# Tail protein minibinder: substitutions at the interface

## The target and its site

The target is a tail protein known from metagenomes, and the sequence here may be only one domain of it. The binder is a 76-residue minibinder. Structures and binding effects alike are computed in what follows; none has been measured.

Target sequence: MTVKIKSLSDGQLAATKGTLYTAPAATQTIIKSITLVNTNTTAETVNLYFTASGGTSRRIIPKNTSLPAGALLVMDNEVTLEAADIIEGDSTTTSVTDFVISGVENS

Starting binder: SEPLTPAERRMAREIIAALRRNGDDMAAFARSEEGQELLRRAREELGMPKMIIMPAMTPENLAATFRNYRRERERQ

Predicted structure:
Amino acid sequence: MTVKIKSLSDGQLAATKGTLYTAPAATQTIIKSITLVNTNTTAETVNLYFTASGGTSRRIIPKNTSLPAGALLVMDNEVTLEAADIIEGDSTTTSVTDFVISGVENS
Amino acid sequence: SEPLTPAERRMAREIIAALRRNGDDMAAFARSEEGQELLRRAREELGMPKMIIMPAMTPENLAATFRNYRRERERQ
């Protein structure tokens, strides 16, 4: 059986911590990669979080990581989500930092 | 400064070529299947750390970024 990694979610970060991806019901998700692209002309401060269902947000990249203008951040640390677990994120300025979350959904 | 390896040069050129095919739009590159595959290949072929930051760049600067991460790994 060949595991195929696919785009699970994409969008833009907000200035207030927000949900980027929710693992579907009856699904175990393995996050294989998260990329962030700062499309602004100044540096952005970014954060990414794992939050278990009913739990507290925990950072999965260093707190307040500086992402220079036009730069790409690649986070390849695998994160396993059970159903209803979420990935959250924020950046200094709303709607200037694109995200792509890639991985595998096993249901 | 430490020399660039052929693998670093080749991967940097491939990524920059793909960025050019996406209209020099890093966000479009990152959303594309080609971009995601190239990033996965860069990690595997160059042994990059779990998190890297690639500034907006030329092939030479990207290759140097890969070299600098390799040097940091080898220091540890």
């Amino acid at each position: 059986m060949t595991v195929k990694i696919k785009s699970l979610s994409d969008g833009q970060l907000a200035a207030t911590k927000g949900t980027l991806y929710t693992a579907p019901a009856a699904t175990q998700t393995i996050i294989k990669s998260i990329t962030l692209v700062n499309t602004n002309t100044t540096a952005e401060t970014v954060n990414l979080y794992f939050t278990a269902s009913g739990g507290t947000s925990r950072r999965i990249i260093p707190k307040n990581t500086s992402l220079p203008a036009g730069a790409l951040l690649v986070m390849d640390n695998e994160v396993t989500l059970e159903a209803a677990d979420i990935i959250e994120g924020d950046s200094t300025t709303t709607s200037v930092t694109d995200f792509v979350i890639s991985g595998v959904e096993n249901s | 400064s430490e020399p660039l390896t052929p693998a670093e040069r080749r991967m940097a050129r491939e990524i920059i070529a793909a960025l050019r095919r996406n209209g020099d739009d890093m966000a479009a590159f990152a959303r594309s299947e080609e971009g995601q595959e190239l990033l996965r290949r860069a990690r595997e072929e160059l042994g990059m750390p779990k998190m890297i930051i690639m500034p907006a760049m030329t092939p030479e600067n990207l290759a140097a970024t890969f070299r600098n991460y390799r040097r940091e790994r080898e220091r540890q």

The site is mostly strand. Val37, Leu72, Leu73, Val74 and Val100 give it a greasy surface, while the loop residues Ile61 and Pro62 extend it to one side. Asp76 and Asp98 add negative charge, and Ser33, Thr35 and Ser102 offer polar groups.

The starting binder meets this surface with two helices and a strand. On helix 2, Met26 and Ala27 pack against the target's Val37, and Arg31 forms a salt bridge with Asp98. On helix 3, Leu39 covers Leu72 and Val74, Gln36 hydrogen-bonds to Ser102, and Arg43 pairs with Asp76. The binder's strand, Met51 to Met54, runs along target residues 72 to 74 with backbone hydrogen bonds, and Lys50 leads into it.

Each trial changes the parent, the best design so far. A variant replaces the parent only if it is predicted to be better.

## The binder's strand and the loop before it

Trial 1 combines L39K and M54F. In the parent, Leu39 packs on the target's Leu72 and Val74, and Met54 packs on Leu72 while its backbone bonds to the same residue. The pair is inferior by the score, so the parent stays. Lys39 now hydrogen-bonds to Ser33 but keeps only Val74 as a packing partner; Phe54 keeps its backbone bond and touches both Leu72 and Val74. A charged side chain probably suits the greasy patch under position 39 poorly, though the two effects cannot be separated.

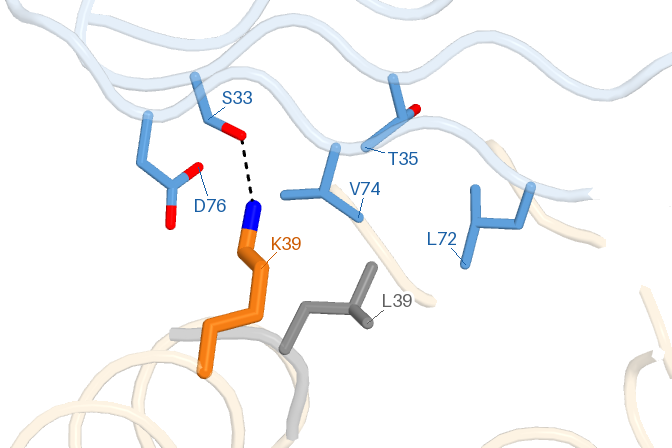
L39K with the old side chain in gray, the new one in orange and target residues, including Ser33, Leu72 and Val74, in blue. Here and below, any dashes link polar atoms that lie close in one sampled model; the text goes by what most predictions agree on, which may be fewer bonds.

Trial 2 is K50N. Lys50 sits in the loop before the strand, packing on the target's Asn77 and sharing a backbone hydrogen bond with Asp76. Predicted binding is weaker with asparagine, and the parent is kept. Asn50 packs on Met75 instead, and the backbone bond to Asp76 is gone. Losing a positive charge close to Asp76 may contribute.

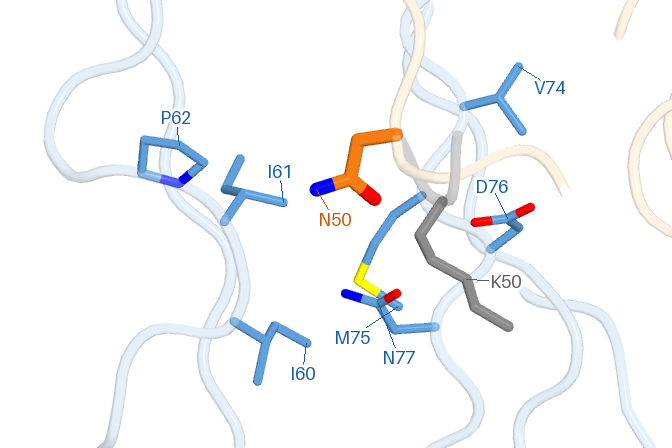
K50N beside the target's Met75, Asp76 and Asn77.

Trial 3 is I52V, a small trim in the strand. Ile52 packs on the target's Val74 and pairs with it through the backbone. The variant underperforms in silico and is not carried forward. Val52 keeps the backbone pairing but loses the side-chain packing, plausibly because it is shorter.

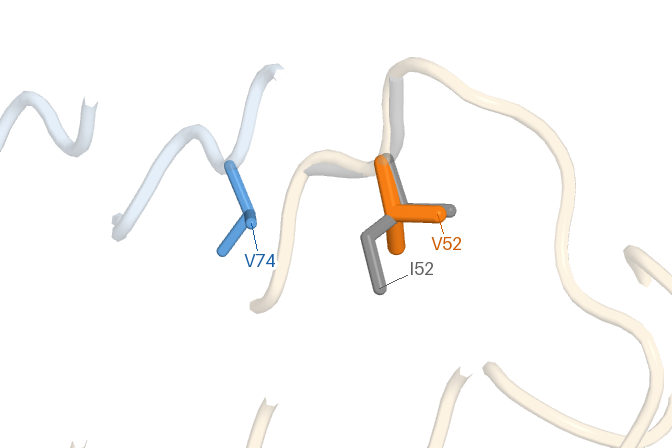
I52V at the target's Val74.

Trial 4 is M51S. Met51 reaches the target's Ile61, Pro62 and Leu73, linking the loop to the strand. The substitution is predicted to be severely damaging, and the parent is unchanged. The model does not place Ser51 reliably, so its contacts cannot be read. A small polar side chain would be expected to fill this greasy spot poorly.

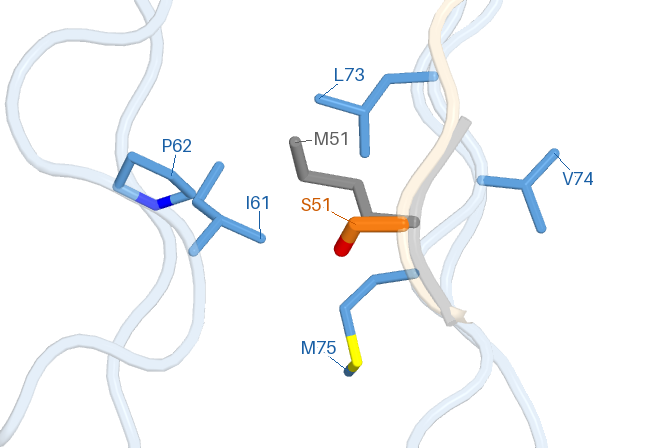
M51S near the target's Ile61, Pro62 and Leu73.

## Helices 2 and 3, from Asp98 to Ile5

Trial 5 joins A27N on helix 2 with R40H on helix 3. Ala27 packs on the target's Val37 and Asp98; Arg40 lies against Ile5. Together they are predicted to bind more weakly, so neither is kept. Asn27 gains a hydrogen bond to Asp98 and touches Val100, but contact with Val37 is lost. His40 has no lasting contact with the target, and the binder's Leu39 also loses Leu72. The lost nonpolar packing may outweigh the new polar bond, but the trial does not show which substitution matters more.

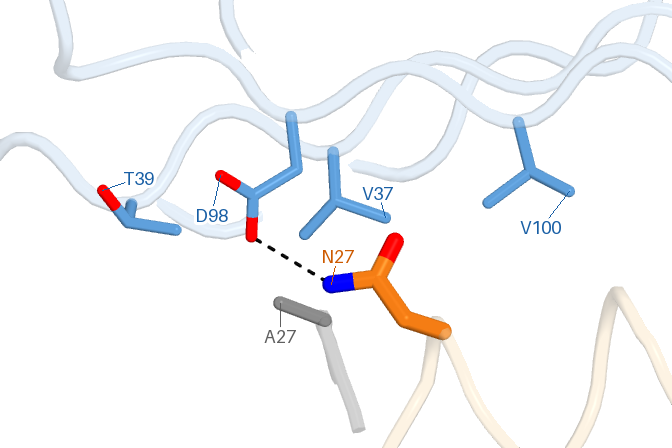
A27N near the target's Val37, Asp98 and Val100.

Trial 6 pairs R40K with M51L. The parent's Arg40 packs on the target's Ile5, and Met51 on Ile61, Pro62 and Leu73. By the score this combination is inferior, and the parent stands. Leu51 holds all three of the old partners and adds Met75, whereas Lys40 loses Ile5. That loss is one possible reason, but a poorer fit of Leu51 cannot be excluded.

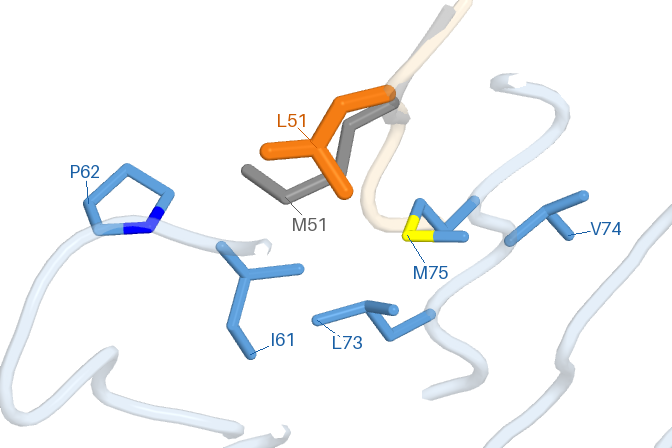
M51L among the target's Ile61, Pro62, Leu73 and Met75.

## The corner at Asp76

Trial 7 brings R43L on helix 3 together with N61I on helix 4. Arg43 forms a salt bridge with the target's Asp76 and packs against it; Asn61 has no steady contact with the target. The double variant outperforms the parent in silico and takes its place. Leu43 gives up the salt bridge but packs on both Val74 and Asp76, while Ile61 of the binder still touches nothing on the target. Added nonpolar contact with Val74 may repay the lost charge pair, though the share due to N61I is unknown.

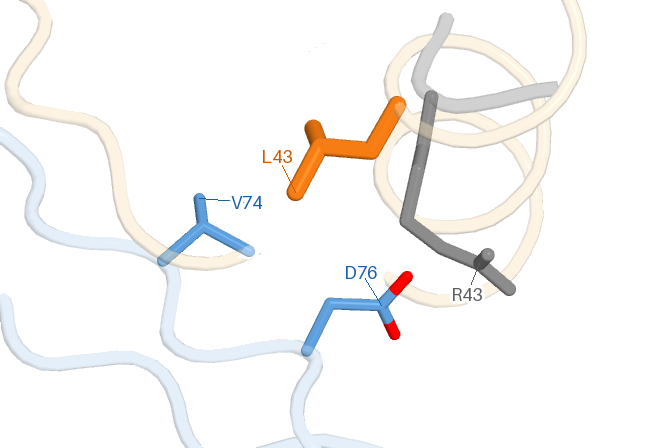
R43L at the target's Val74 and Asp76.

Trial 8 tests K50E with I52F. In the new parent, Lys50 packs on the target's Asp76 and Asn77 and bonds to Asp76 through the backbone, while Ile52 packs on and pairs with Val74. Predicted binding is much weaker, and the parent remains. Both backbone bonds survive, and Phe52 still packs on Val74, but Leu43 loses its contact there. A negative Glu50 beside Asp76 probably brings repulsion; how much Phe52 adds is unclear.

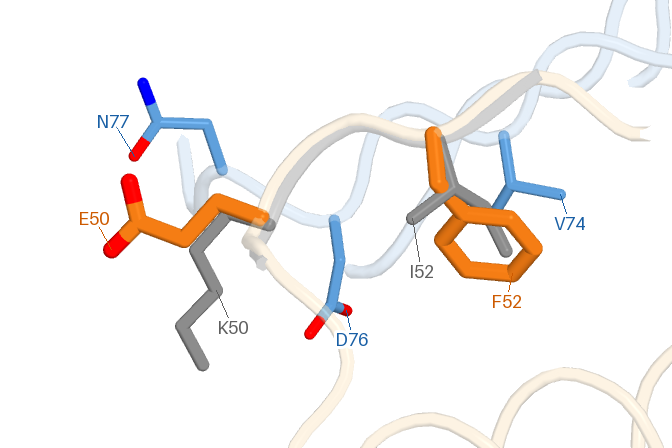
K50E and I52F near the target's Val74, Asp76 and Asn77.

Trial 9 combines L43K and K50F. Leu43 packs on the target's Val74 and Asp76, and Lys50 on Asp76 and Asn77, with a backbone bond to Asp76. This pair is far inferior by the score and is dropped. The whole pose shifts. The side chain of Lys43 bonds to the backbone of the target's Lys32 and Asp76 and forms a salt bridge with Glu78, while Phe50 packs on Ile61, Pro62 and Leu73. Met51 loses Ile61 and Pro62, so the bulky Phe50 may be displacing it, but the two substitutions are not resolved.

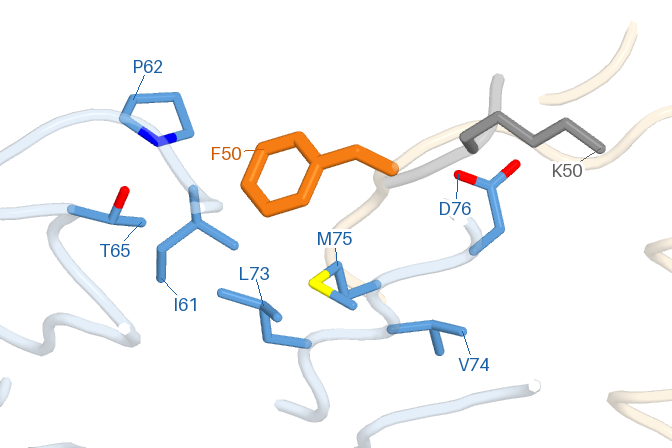
K50F among the target's Ile61, Pro62, Leu73 and Asp76.

## The helix faces over Leu72 and Val74

Trial 10 is A30E on helix 2. Ala30 makes only light contact with the target's Thr35, Val37, Leu72 and Val100. Glutamate is predicted to be highly damaging here, and the parent is retained. The new side chain has no dependable placement. Its size and charge both look unsuited to a tight, largely nonpolar space.

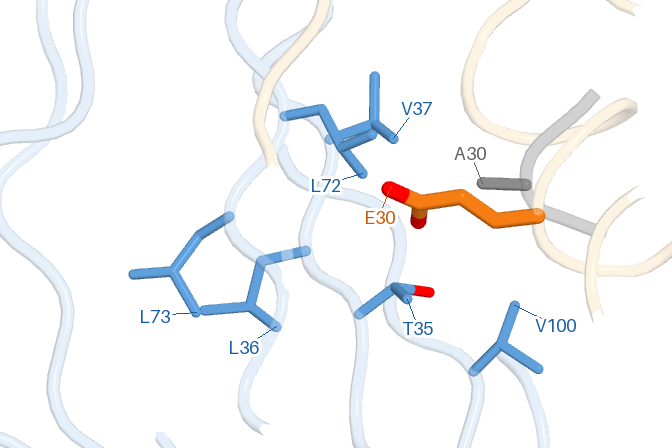
A30E laid onto the earlier design's pose, near the target's Val37, Leu72 and Val100.

Trial 11 is L43H. Leu43 packs on the target's Val74 and Asp76. The histidine variant is predicted to bind more weakly, leaving the parent in place. His43 only grazes Asp76 and no longer covers Val74, which fits a preference for a nonpolar side chain at this position.

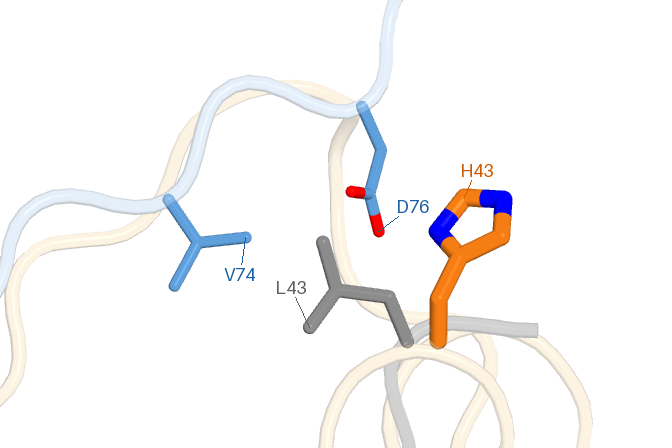
L43H at the target's Val74 and Asp76.

Trial 12 is L39F, which swaps one nonpolar side chain for a larger one. Leu39 packs on the target's Leu72 and Val74. Predicted binding drops sharply, so leucine stays. Phe39 touches the same two residues, yet Ala27 loses Val37 and Ile52 loses Val74. The extra bulk may disturb the packing around it.

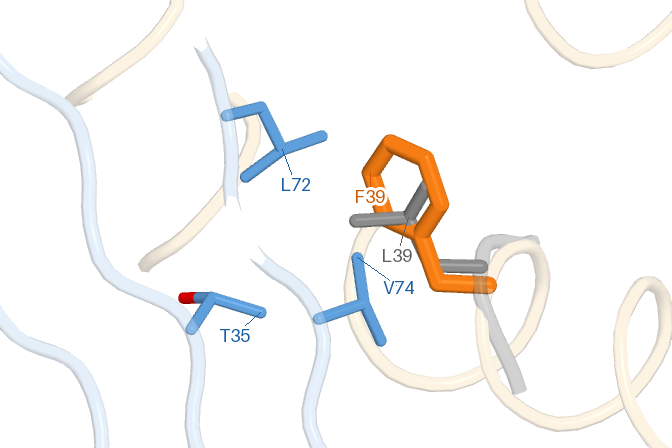
L39F over the target's Leu72 and Val74.

## The loop after the strand and the polar end of the helices

Trial 13 is P55Q. Pro55 follows the strand and only brushes the target's Ala69, Gly70 and Ala71. The variant underperforms in silico and is set aside. Gln55 packs on Pro68, and the binder's Gln36 gains a hydrogen bond to Thr35, while Arg31 loses Val100. These mixed changes do not clearly explain the result.

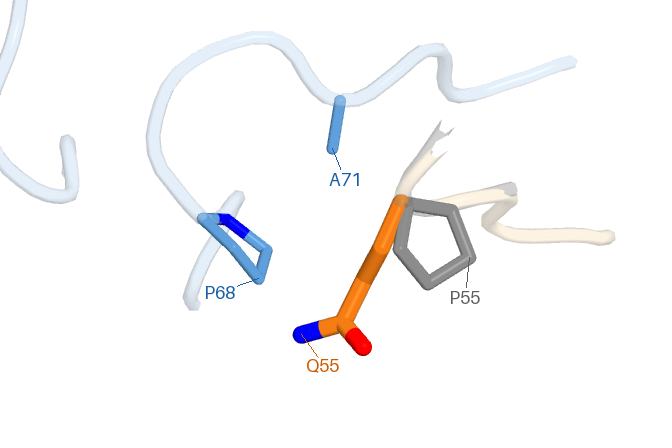
P55Q near the target's Pro68 and Ala71.

Trial 14 couples R31E with Q36H. Arg31 forms a salt bridge with the target's Asp98 and packs on Val100; Gln36 also packs on Val100 and hydrogen-bonds to Ser102. The pair is predicted to be strongly damaging and goes no further. Neither new side chain is placed with confidence. Reversing the charge opposite Asp98 would be expected to cause repulsion, but the effect of His36 is not isolated.

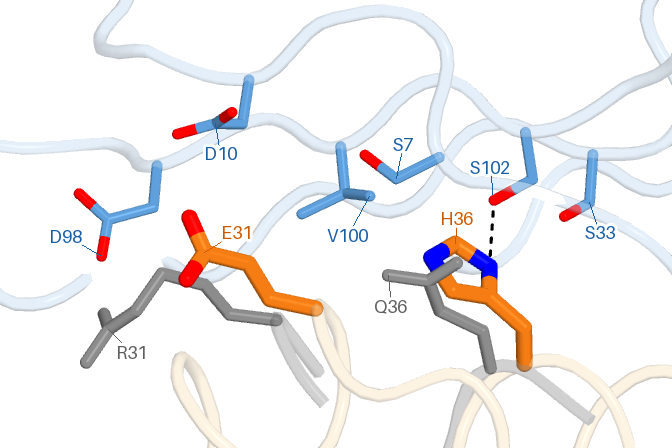
R31E and Q36H near the target's Asp98, Val100 and Ser102.

## The middle of the strand

Trial 15 is M54I. Met54 packs on the target's Leu72 and bonds to it through the backbone. The isoleucine variant is predicted to bind more tightly and becomes the parent. Ile54 keeps both interactions. Elsewhere, Arg31 exchanges its salt bridge with Asp98 for packing on Asp10, and Ile52 loses Val74, so the contacts alone do not account for the gain. Isoleucine's general liking for strands is one possible reason.

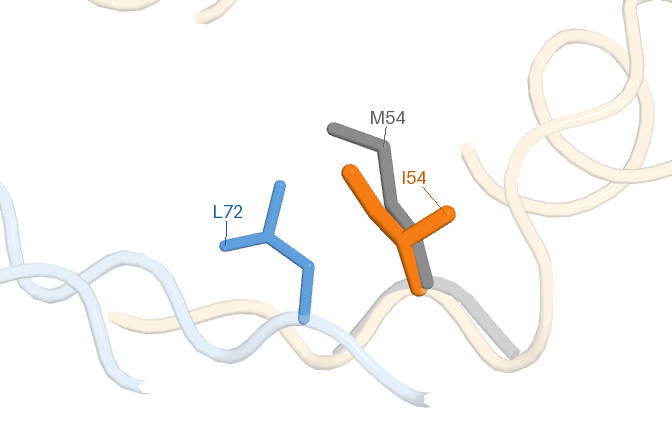
M54I at the target's Leu72.

Trial 16 is I52P. In this parent, Ile52 pairs with the target's Val74 through the backbone. Proline is far inferior by the score, and the parent holds. Pro52 has no trustworthy placement. Proline lacks the backbone N–H that ordinary strand pairing uses, a likely reason for the loss.

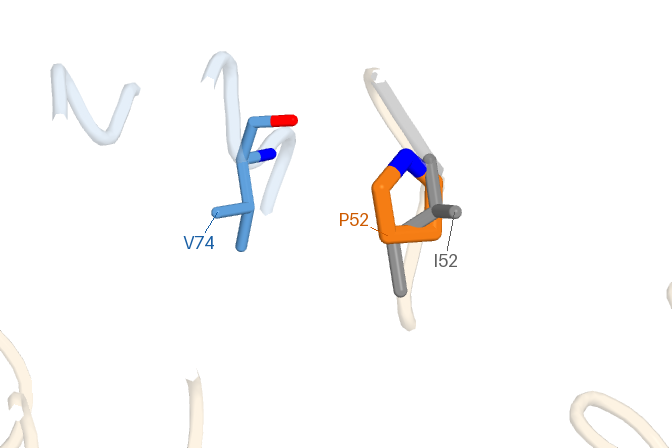
I52P beside the target's Val74.

## Helix 1 and the Asp76 corner

Trial 17 is I15M on helix 1. Ile15 has no steady contact with the target. The substitution is nevertheless predicted to be advantageous, and the variant becomes the parent. Met15 does not touch the target either. Elsewhere, Arg31 regains its salt bridge with Asp98, Ala27 regains Val37 and Ile52 regains Val74. Any benefit must be indirect, and the contacts do not show how it arises.

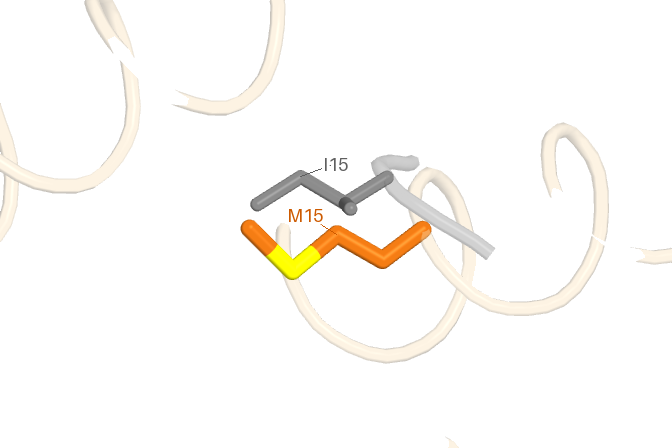
I15M on helix 1, with no target residue close enough to be drawn.

Trial 18 joins L43E and K50G. Leu43 packs on the target's Val74 and Asp76; Lys50 packs on Asn77 and shares a backbone bond with Asp76. Predicted binding is much weaker, and the parent is unchanged. Neither new residue is positioned reliably. Glu43 would put negative charge near Asp76, while Gly50 removes a positive side chain; either could hurt.

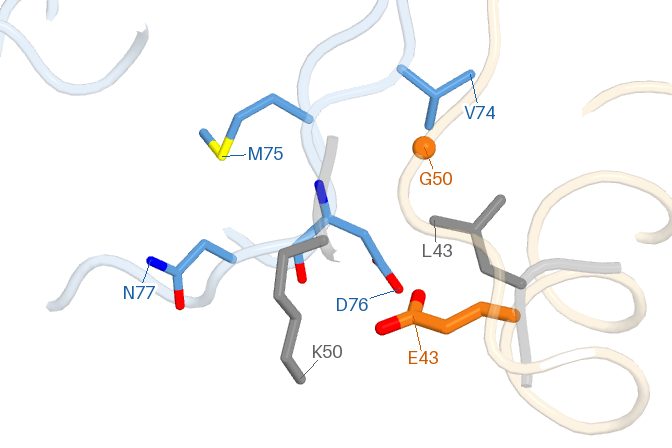
L43E and K50G laid onto the earlier design's pose, near the target's Val74, Asp76 and Asn77.

## The final design

The best design overall is the one from trial 17. It carries R43L, N61I, M54I and I15M, and is predicted to bind far more tightly than the starting binder.

Final binder: SEPLTPAERRMAREMIAALRRNGDDMAAFARSEEGQELLRRALEELGMPKMIIIPAMTPEILAATFRNYRRERERQ

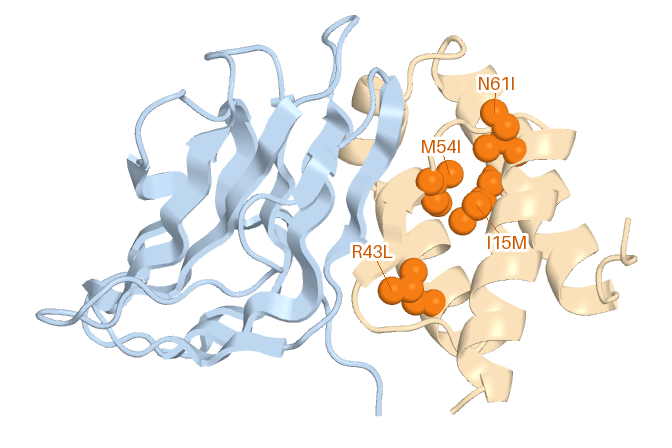
The whole final complex, with the target in pale blue, the binder in pale orange and the side chains that differ from the start as orange spheres.

## What this target wants from a binder

The predictions favor a nonpolar strand laid along target residues 72 to 74. Position 51 needs a long nonpolar side chain to reach Ile61, Pro62 and Leu73: methionine is the best tried, serine is very poor, and leucine was tested only alongside R40K. At 52, isoleucine is preferred to the shorter valine, and proline is to be avoided. At 54, isoleucine is favored over methionine.

On helix 3, position 39 calls for leucine over Leu72 and Val74; phenylalanine is much worse despite touching both. Position 43 also favors leucine, with histidine inferior. Its advantage over arginine comes from a trial shared with N61I, so that comparison is less certain.

Near the acidic residues, the predictions favor keeping Lys50 by Asp76 and Arg31 opposite Asp98. Asparagine at 50 is worse on its own; the evidence against glutamate at either position comes from paired substitutions. Ala30 should stay small and uncharged, and Pro55 is preferred to glutamine. Gln36 supplies polar contacts to Ser33, Thr35 and Ser102 in the final model, though its own contribution is untested. Ala27 and Arg40 are also best left alone for now, since they were changed only in combinations that scored worse.

Finally, I15M is a reminder that a residue away from the interface can matter to the prediction, even when the contacts offer no clear reason.